# Design review: an antibody Fv against a TfoX C-terminal domain-containing protein

The target is a bacterial TfoX C-terminal domain-containing protein.

Target sequence: MPIDTRPVGQLKNIGPTVARRLMEIGVITRQDLEAVGPAAAYRHISANHPGKHLPVCYYLYSLEGALRDQHWNEIPEEVKRTLQEQVV

Starting Fv, with VH and VL each numbered sequentially: VH: QVQLVQSGAEVKKPGASVKVSCKASGYTFTNGLINWVRQATGQGLEWMGWMIPDSGGTGYAQKFQGRVTMTRNTSISTAYMELSSLRSEDTAVYYCARQLSFIDLLKGISRIVWGQGTTVTVSS VL: QSVLTQPPSVSAAPGQKVTISCSGSSSYIEDHTIYWYQQLPGTAPKLLIYSNNKRSSGIPDRFSGSKSGTSATLGITGLQTGDEADYYCGTLQSDPILSWVFGGGTKLTVL

Modelled complex:
Amino acid sequence: MPIDTRPVGQLKNIGPTVARRLMEIGVITRQDLEAVGPAAAYRHISANHPGKHLPVCYYLYSLEGALRDQHWNEIPEEVKRTLQEQVV
Amino acid sequence: QVQLVQSGAEVKKPGASVKVSCKASGYTFTNGLINWVRQATGQGLEWMGWMIPDSGGTGYAQKFQGRVTMTRNTSISTAYMELSSLRSEDTAVYYCARQLSFIDLLKGISRIVWGQGTTVTVSS
Amino acid sequence: QSVLTQPPSVSAAPGQKVTISCSGSSSYIEDHTIYWYQQLPGTAPKLLIYSNNKRSSGIPDRFSGSKSGTSATLGITGLQTGDEADYYCGTLQSDPILSWVFGGGTKLTVL
């Protein structure tokens, strides 16, 4: 596959609200999301929304799935476990 | 450090087109987005659209859809905004602006950098 | 009809504190991060505040940002005559497309 520079809003699992929140932290394209990683992206998004409940597992799996071009509920269990450890 | 330097002032007649350039330096041009914003005399800021230098992809504000074209030449790190079918109400200062990538944000630089502006006057 | 509403003008004396408000629906203000820009006469806008309350590089700490409820606020203490400018709040929006949204601007006069 060629280098994927799609805006984050065009990635699988990423709706308008999550796309905006990614862009608010400087994550504009898939390439940016890959460089940051799902756990760090979630932490920066959460920092912008103190006191708000942002479902950590949903964010982690949606962002990882976006990078894998997989539906968020199809993420392998080992990958899910690794992602959860990165946000502890 | 990061700079956006725009082309000079333009005087146009109604119905003509204008193409404003925005040359970038001090960063990797293909990272991030270039936005275009205009400001009529004594008025507020009006967002026009964005362009992705790497792919050439664009998104335009509905008001300008069909009249604006945003392009780039990556070999000279330059973005362009062309506005056609000019009217007197298009008289404004036109700005390019860059939103820095996440990598720049991690270095403690959360910065939007603006070009100096290009005055476009549309008069008969 | 703007998503973000600012007072058209504010004024205060040198050395005093002034605040500039940026209002919207509570859900909008709560959900979006707020940027603040300064535009000195005859110049391009300059970023003052990003992420609601973080100062851009080189911005002195007498500039501050906060938000709650239906509004965001830019605070400026120790006013100087060089602070006379137009001030804009702004947000990002991604529906239907990524866009920059600006308030109408506030003219600060230092008397």
């Amino acid at each position: 596959m060629p280098i994927d520079t799609r805006p984050v809003g065009q990635l699988k699992n990423i709706g308008p609200t999550v796309a905006r929140r990614l862009m608010e932290i400087g994550v504009i394209t898939r390439q940016d999301l890959e460089a940051v990683g799902p756990a760090a992206a979630y932490r920066h998004i959460s920092a912008n929304h103190p006191g708000k409940h942002l479902p950590v597992c949903y964010y982690l799996y949606s962002l990882e799935g976006a990078l894998r071009d997989q539906h968020w509920n199809e993420i392998p269990e080992e990958v899910k476990r690794t992602l959860q450890e990165q946000v502890v | 450090q990061v700079q956006l330097v725009q082309s000079g002032a333009e005087v146009k007649k109604p119905g003509a087109s204008v193409k404003v350039s925005c040359k970038a330096s001090g960063y990797t041009f293909t990272n991030g987005l270039i936005n275009w914003v205009r400001q009529a005399t004594g008025q507020g800021l009006e967002w026009m659209g964005w362009m992705i230098p790497d792919s050439g992809g664009t998104g335009y504000a509905q008001k300008f859809q069909g009249r604006v074209t945003m392009t780039r030449n990556t070999s000279i790190s330059t973005a362009y905004m062309e506005l056609s079918s000019l009217r007197s109400e298009d008289t404004a200062v036109y700005y390019c602006a860059r939103q820095l990538s996440f990598i720049d944000l991690l270095k403690g630089i959360s910065r939007i950098v603006w070009g100096q502006g290009t005055t476009v006057t549309v008069s008969s | 009809q703007s998503v973000l509403t600012q007072p058209p003008s504010v004024s205060a004396a040198p050395g005093q504190k002034v605040t500039i408000s940026c209002s919207g629906s509570s859900s909008y203000i709560e959900d979006h991060t707020i940027y603040w820009y300064q535009q000195l006469p005859g110049t391009a806008p300059k970023l003052l505040i990003y992420s609601n309350n973080k100062r851009s590089s080189g911005i002195p700490d007498r500039f501050s940002g906060s938000k709650s409820g239906t509004s965001a606020t830019l605070g400026i203490t120790g006013l100087q005559t060089g602070d006379e400018a137009d001030y804009y709040c702004g947000t990002l929006q991604s529906d239907p497309i990524l866009s920059w949204v600006f308030g109408g601007g506030t003219k600060l006069t230092v008397l």

All structures and binding outcomes described here come from computation, and none has been measured in a laboratory.

## CDR-L1 and CDR-H2

The first candidate carries VL Y35H, replacing a CDR-L1 tyrosine that only grazes target E24. This binder is predicted to stick to the target far less well than the baseline, which is the starting design. The histidine makes no consistent target contact, and VH F102 loses its packing against target V27. So faint an original contact hardly explains the loss. The tyrosine may instead support the neighbouring loops.

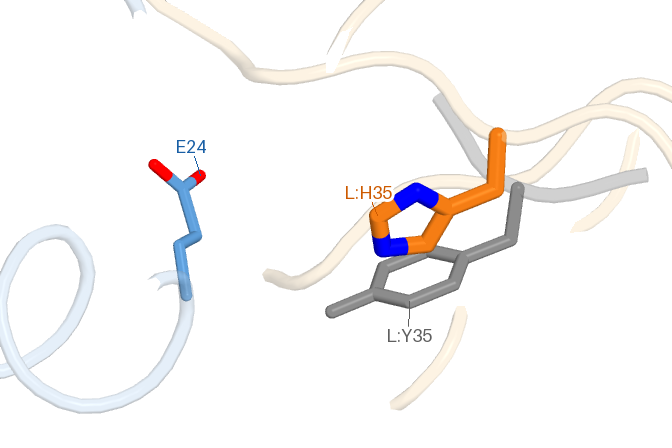
VL Y35H is shown beside target E24, with the old side chain gray, the new one orange and the target's residues blue. The close-ups each come from a single predicted structure, whose polar contacts are dashed; the text counts only contacts that most of the models share.

VH D54Y changes a CDR-H2 aspartate that rests against target T5. The model says this substitution weakens the interface. The tyrosine keeps the T5 contact and also reaches target I3, so added contact is not enough. A bulky ring may sit poorly against this target loop.

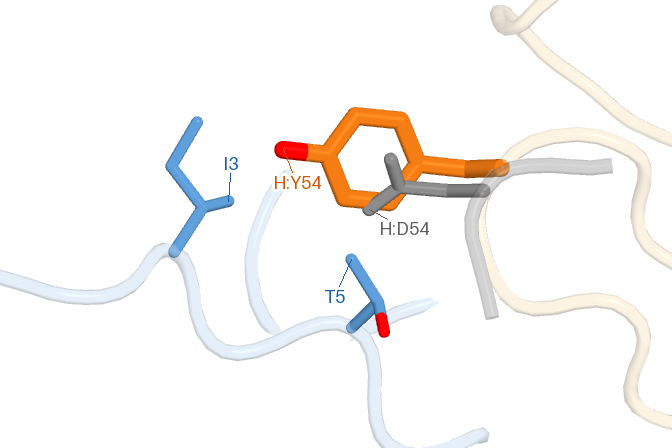
VH D54Y is shown with target I3 and T5.

## CDR-L1 at target R20, R21 and K52

VL H32R replaces a histidine that lies against target R20. In the prediction, it seems to diminish affinity. The arginine still contacts R20 but brings a second positive charge close to it, making repulsion a likely cause.

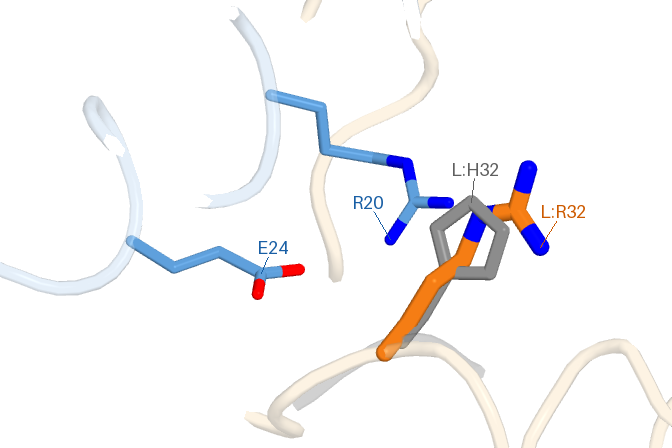
VL H32R is shown with target R20 and E24.

VL H32D puts the opposite charge in place of the same histidine beside target R20. Introduced into this binder, it is a large setback for predicted binding. The complex cannot be modelled reliably, so no contacts are available to explain the result. With both charges disfavoured, the position may depend on the shape of histidine's largely neutral ring.

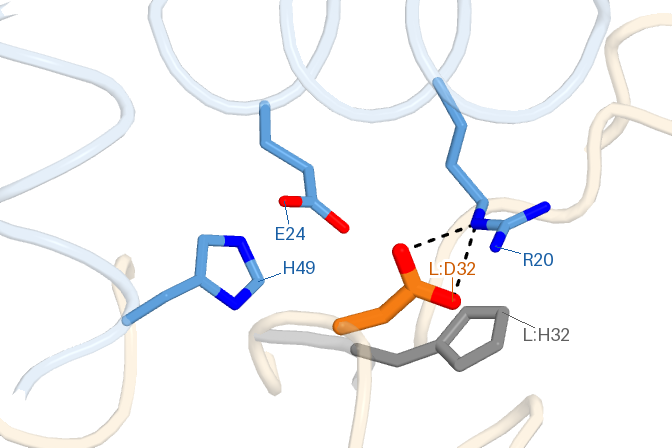
VL H32D is shown with target R20, E24 and H49.

VL D31M replaces an aspartate that forms salt bridges with target R20, R21 and K52, and whose backbone hydrogen-bonds to R20. The takeaway is that predicted binding deteriorates sharply. The variant has no dependable placement on the target. Methionine is uncharged and hydrophobic, so the probable cause is the loss of attraction to this basic cluster.

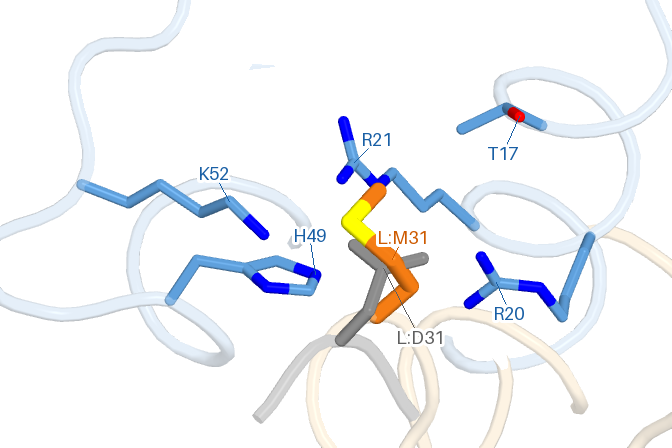
VL D31M, laid onto the baseline's pose, is shown with target T17, R20, R21, H49 and K52.

VL D31Q exchanges the same salt-bridging aspartate for a neutral amide. The binder bearing it is expected to hold the target far more weakly than the baseline, and again the bound arrangement is uncertain. Glutamine can still form hydrogen bonds, so the two substitutions together suggest that this site needs the negative charge, perhaps along with aspartate's short reach.

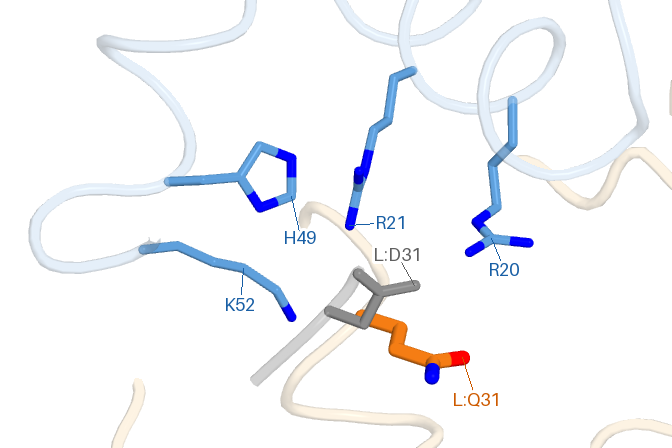
VL D31Q is shown with target R20, R21, H49 and K52.

## CDR-L3 along the target helix from P16 to E24

VL S94L replaces a serine that hydrogen-bonds to the backbone of target P16 and leans on target R20. According to the model, it weakens the interface. Leucine touches P16, but the hydrogen bond and the R20 contact disappear, as does the contact between VH F102 and target V27. A small polar group probably suits this spot better than a hydrophobic one.

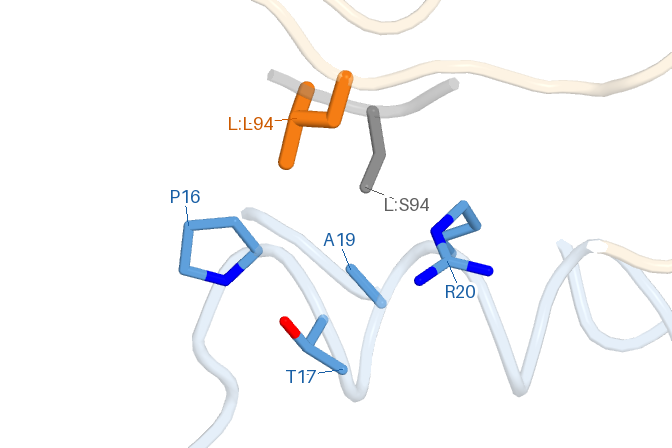
VL S94L is shown with target P16, T17, A19 and R20.

VL L98V shortens a side chain that sits against target M23. It appears to enhance predicted affinity, and the candidate becomes the baseline. Valine keeps M23 and adds target A19 and R20. Elsewhere, VL S94 gains a hydrogen bond to R20, while VH F102 loses contact with target H44. Since the smaller residue touches more of the helix, it may let CDR-L3 settle closer.

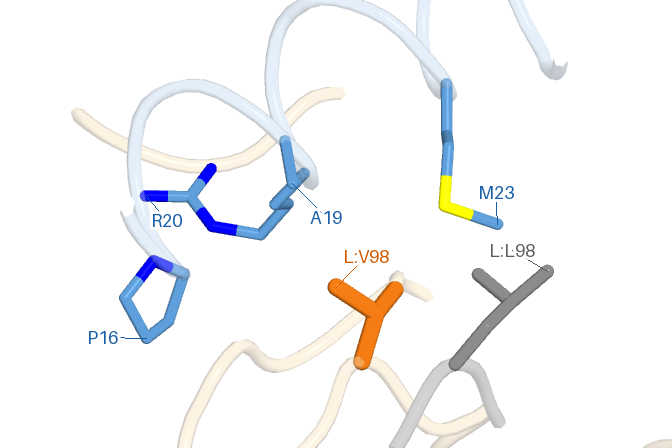
VL L98V is shown with target P16, A19, R20 and M23.

VL L92F enlarges a leucine that, in this baseline, nestles against target R20, M23 and E24. The substitution is a setback for computed binding. Phenylalanine retains only E24. VL T33 gains a hydrogen bond to E24 and VL Y35 gains one to its backbone, but T33 leaves target N48 and VL S94 loses its bond to R20. The rigid ring probably fits the helix less well, and the new bonds do not appear to compensate.

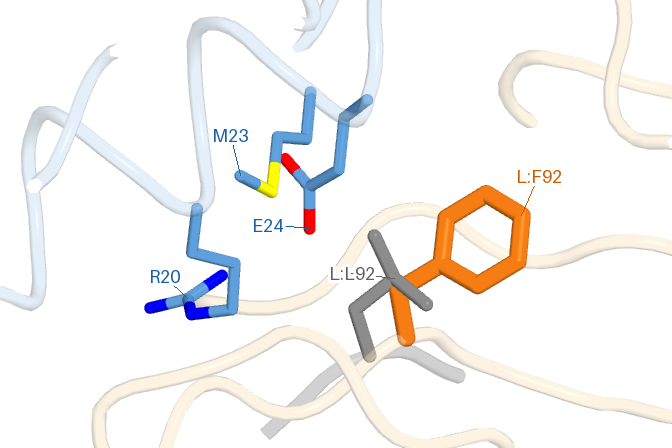
VL L92F is shown with target R20, M23 and E24.

## CDR-L2 and CDR-L3 near target N48 and P16

VL N52H alters a CDR-L2 asparagine in marginal contact with target N48. The upshot is that modelled binding deteriorates greatly. Histidine also just brushes N48, and the changes lie elsewhere. VH I52 meets target T29, VH F102 regains target H44, and VL S51 hydrogen-bonds to N48. Meanwhile, VH D54 loses a hydrogen bond to target T5, and VH Q99 comes away from target I28. These mixed shifts do not clearly explain so large a drop.

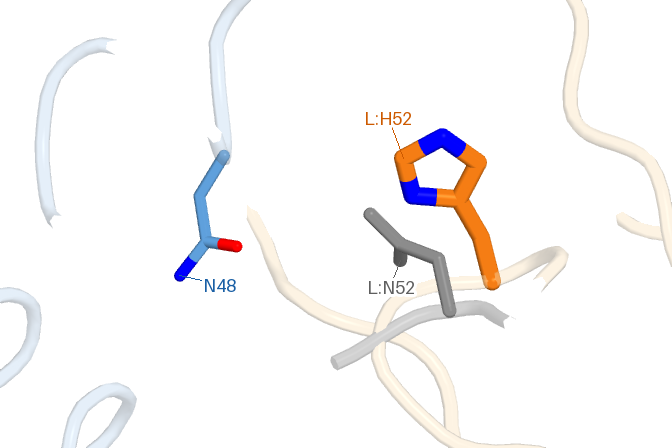
VL N52H is shown with target N48.

VL S94W replaces the CDR-L3 serine, which now contacts target P16 and R20 and hydrogen-bonds to the latter. This binder is predicted to grip the target much less well than the baseline. Tryptophan lies against target P16 and A19 without the R20 bond. VL V98 loses A19 and R20, and VL T33 loses target N48, although new hydrogen bonds join T33 to target E24 and VL N52 to the N48 backbone. As with leucine, a larger group replaces the hydroxyl, and here it may also push the loop off the helix.

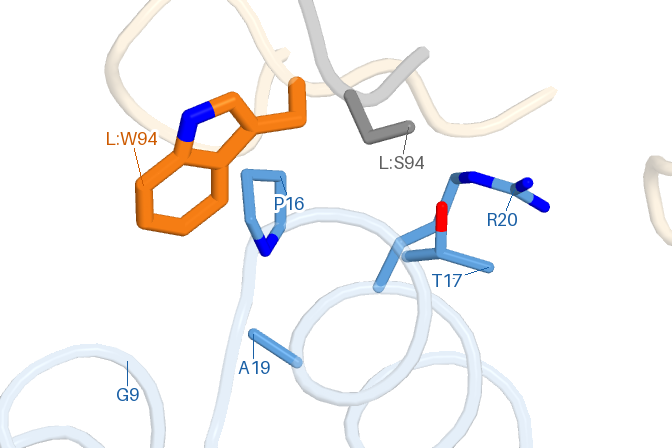
VL S94W is shown with target G9, P16, T17, A19 and R20.

VL P96L changes a CDR-L3 proline that skims target P16. The model says the interface is about as strong as before, and the baseline keeps proline. Leucine finds no lasting target contact, which suggests that this position contributes little directly.

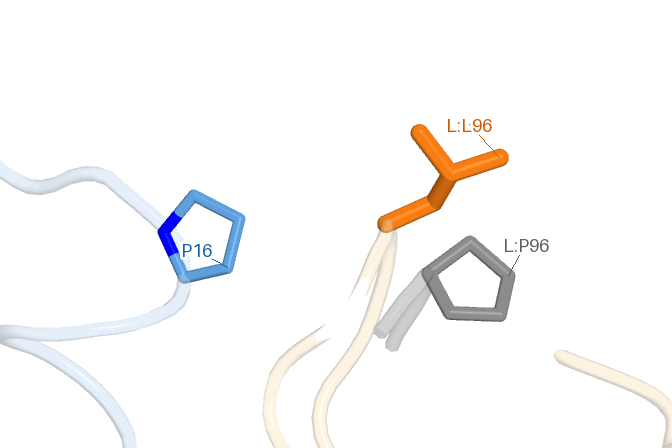
VL P96L is shown with target P16.

VL S51G removes a CDR-L2 side chain that lightly touches target E24 and N48. It seems to leave predicted affinity intact and is not carried forward. Glycine has no regular contact with the target, while VL T33 trades its N48 contact for a hydrogen bond to E24. The serine's faint contacts are probably dispensable.

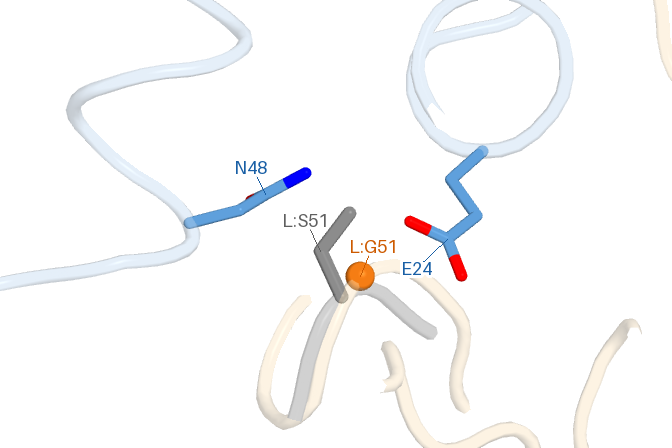
VL S51G is shown with target E24 and N48.

## CDR-H3 and CDR-H2 against the target's loops

VH L100A trims a CDR-H3 leucine that makes only glancing contact with target G26 and I28. In this binder it is an improvement for predicted binding, and it joins VL L98V in the baseline. Alanine stays just as peripheral, but VH F102 now packs against target G26 and H44, and VH I52 against I28. The hydrogen bond from VH D54 to target T5 is lost, along with the contact between VH Q99 and I28. Removing bulk may let the neighbouring hydrophobic residues seat better.

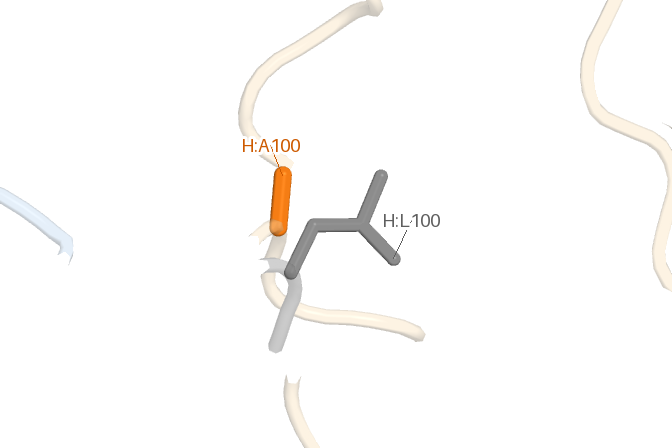
VH L100A is shown with no target residue close enough to be drawn.

VH D54G removes the CDR-H2 side chain that rests on target T5. The takeaway is that computed binding improves, and the substitution is kept. The glycine backbone hydrogen-bonds to T5. Next to it, VH S55 now contacts T5, with one hydrogen bond through its own backbone and another to the backbone of T5. Glycine's small size and flexibility may allow the two loops to approach closely, which would also fit the poorer result with tyrosine.

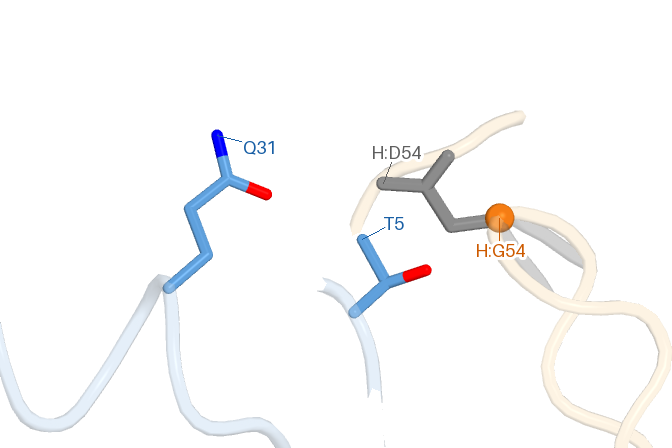
VH D54G is shown with target T5 and Q31.

## The interface as a whole

The best design combines VL L98V, VH L100A and VH D54G. It is predicted to bind far better than the starting Fv, and its interface is modelled with confidence.

Final Fv: VH: QVQLVQSGAEVKKPGASVKVSCKASGYTFTNGLINWVRQATGQGLEWMGWMIPGSGGTGYAQKFQGRVTMTRNTSISTAYMELSSLRSEDTAVYYCARQASFIDLLKGISRIVWGQGTTVTVSS VL: QSVLTQPPSVSAAPGQKVTISCSGSSSYIEDHTIYWYQQLPGTAPKLLIYSNNKRSSGIPDRFSGSKSGTSATLGITGLQTGDEADYYCGTLQSDPIVSWVFGGGTKLTVL

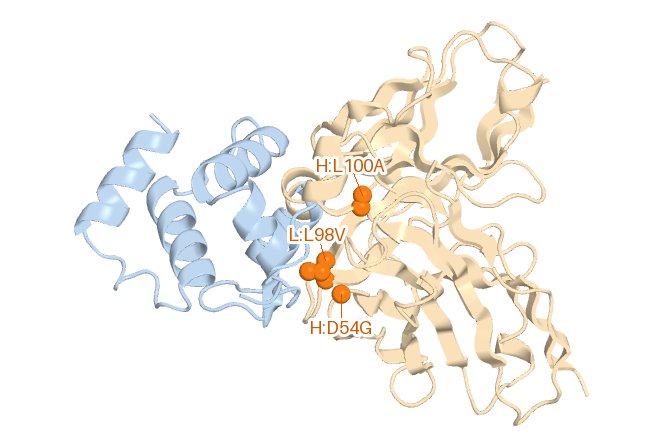
The final complex is shown with the target pale blue, the binder pale orange and the side chains that differ from the start as orange spheres.

On the VL side, the predictions favour aspartate at position 31, facing target R20, R21 and K52, and histidine at 32 beside R20. Along the same target helix they favour leucine at VL 92, a small hydrogen-bonding serine at VL 94 and a compact valine at VL 98. VL Y35 and N52 are worth retaining despite their scant contacts, whereas VL S51 and P96 each tolerate the one substitution tried.

On the VH side, F102 makes a backbone hydrogen bond with target G26 and lies against target V27, V36 and H44, while VH I52 covers target P7, I28 and T29. Neither is varied, so their importance is inferred from the structure alone. The predictions favour small residues near them, alanine at VH 100 and glycine at VH 54.

The changes to avoid, on these predictions, are neutralising VL 31, placing either charge at VL 32, putting histidine at VL 35 or 52, and adding bulk at VL 92, VL 94 or VH 54. Overall, the models favour a binder that keeps its salt bridges to the basic cluster and uses compact side chains where its loops approach the target.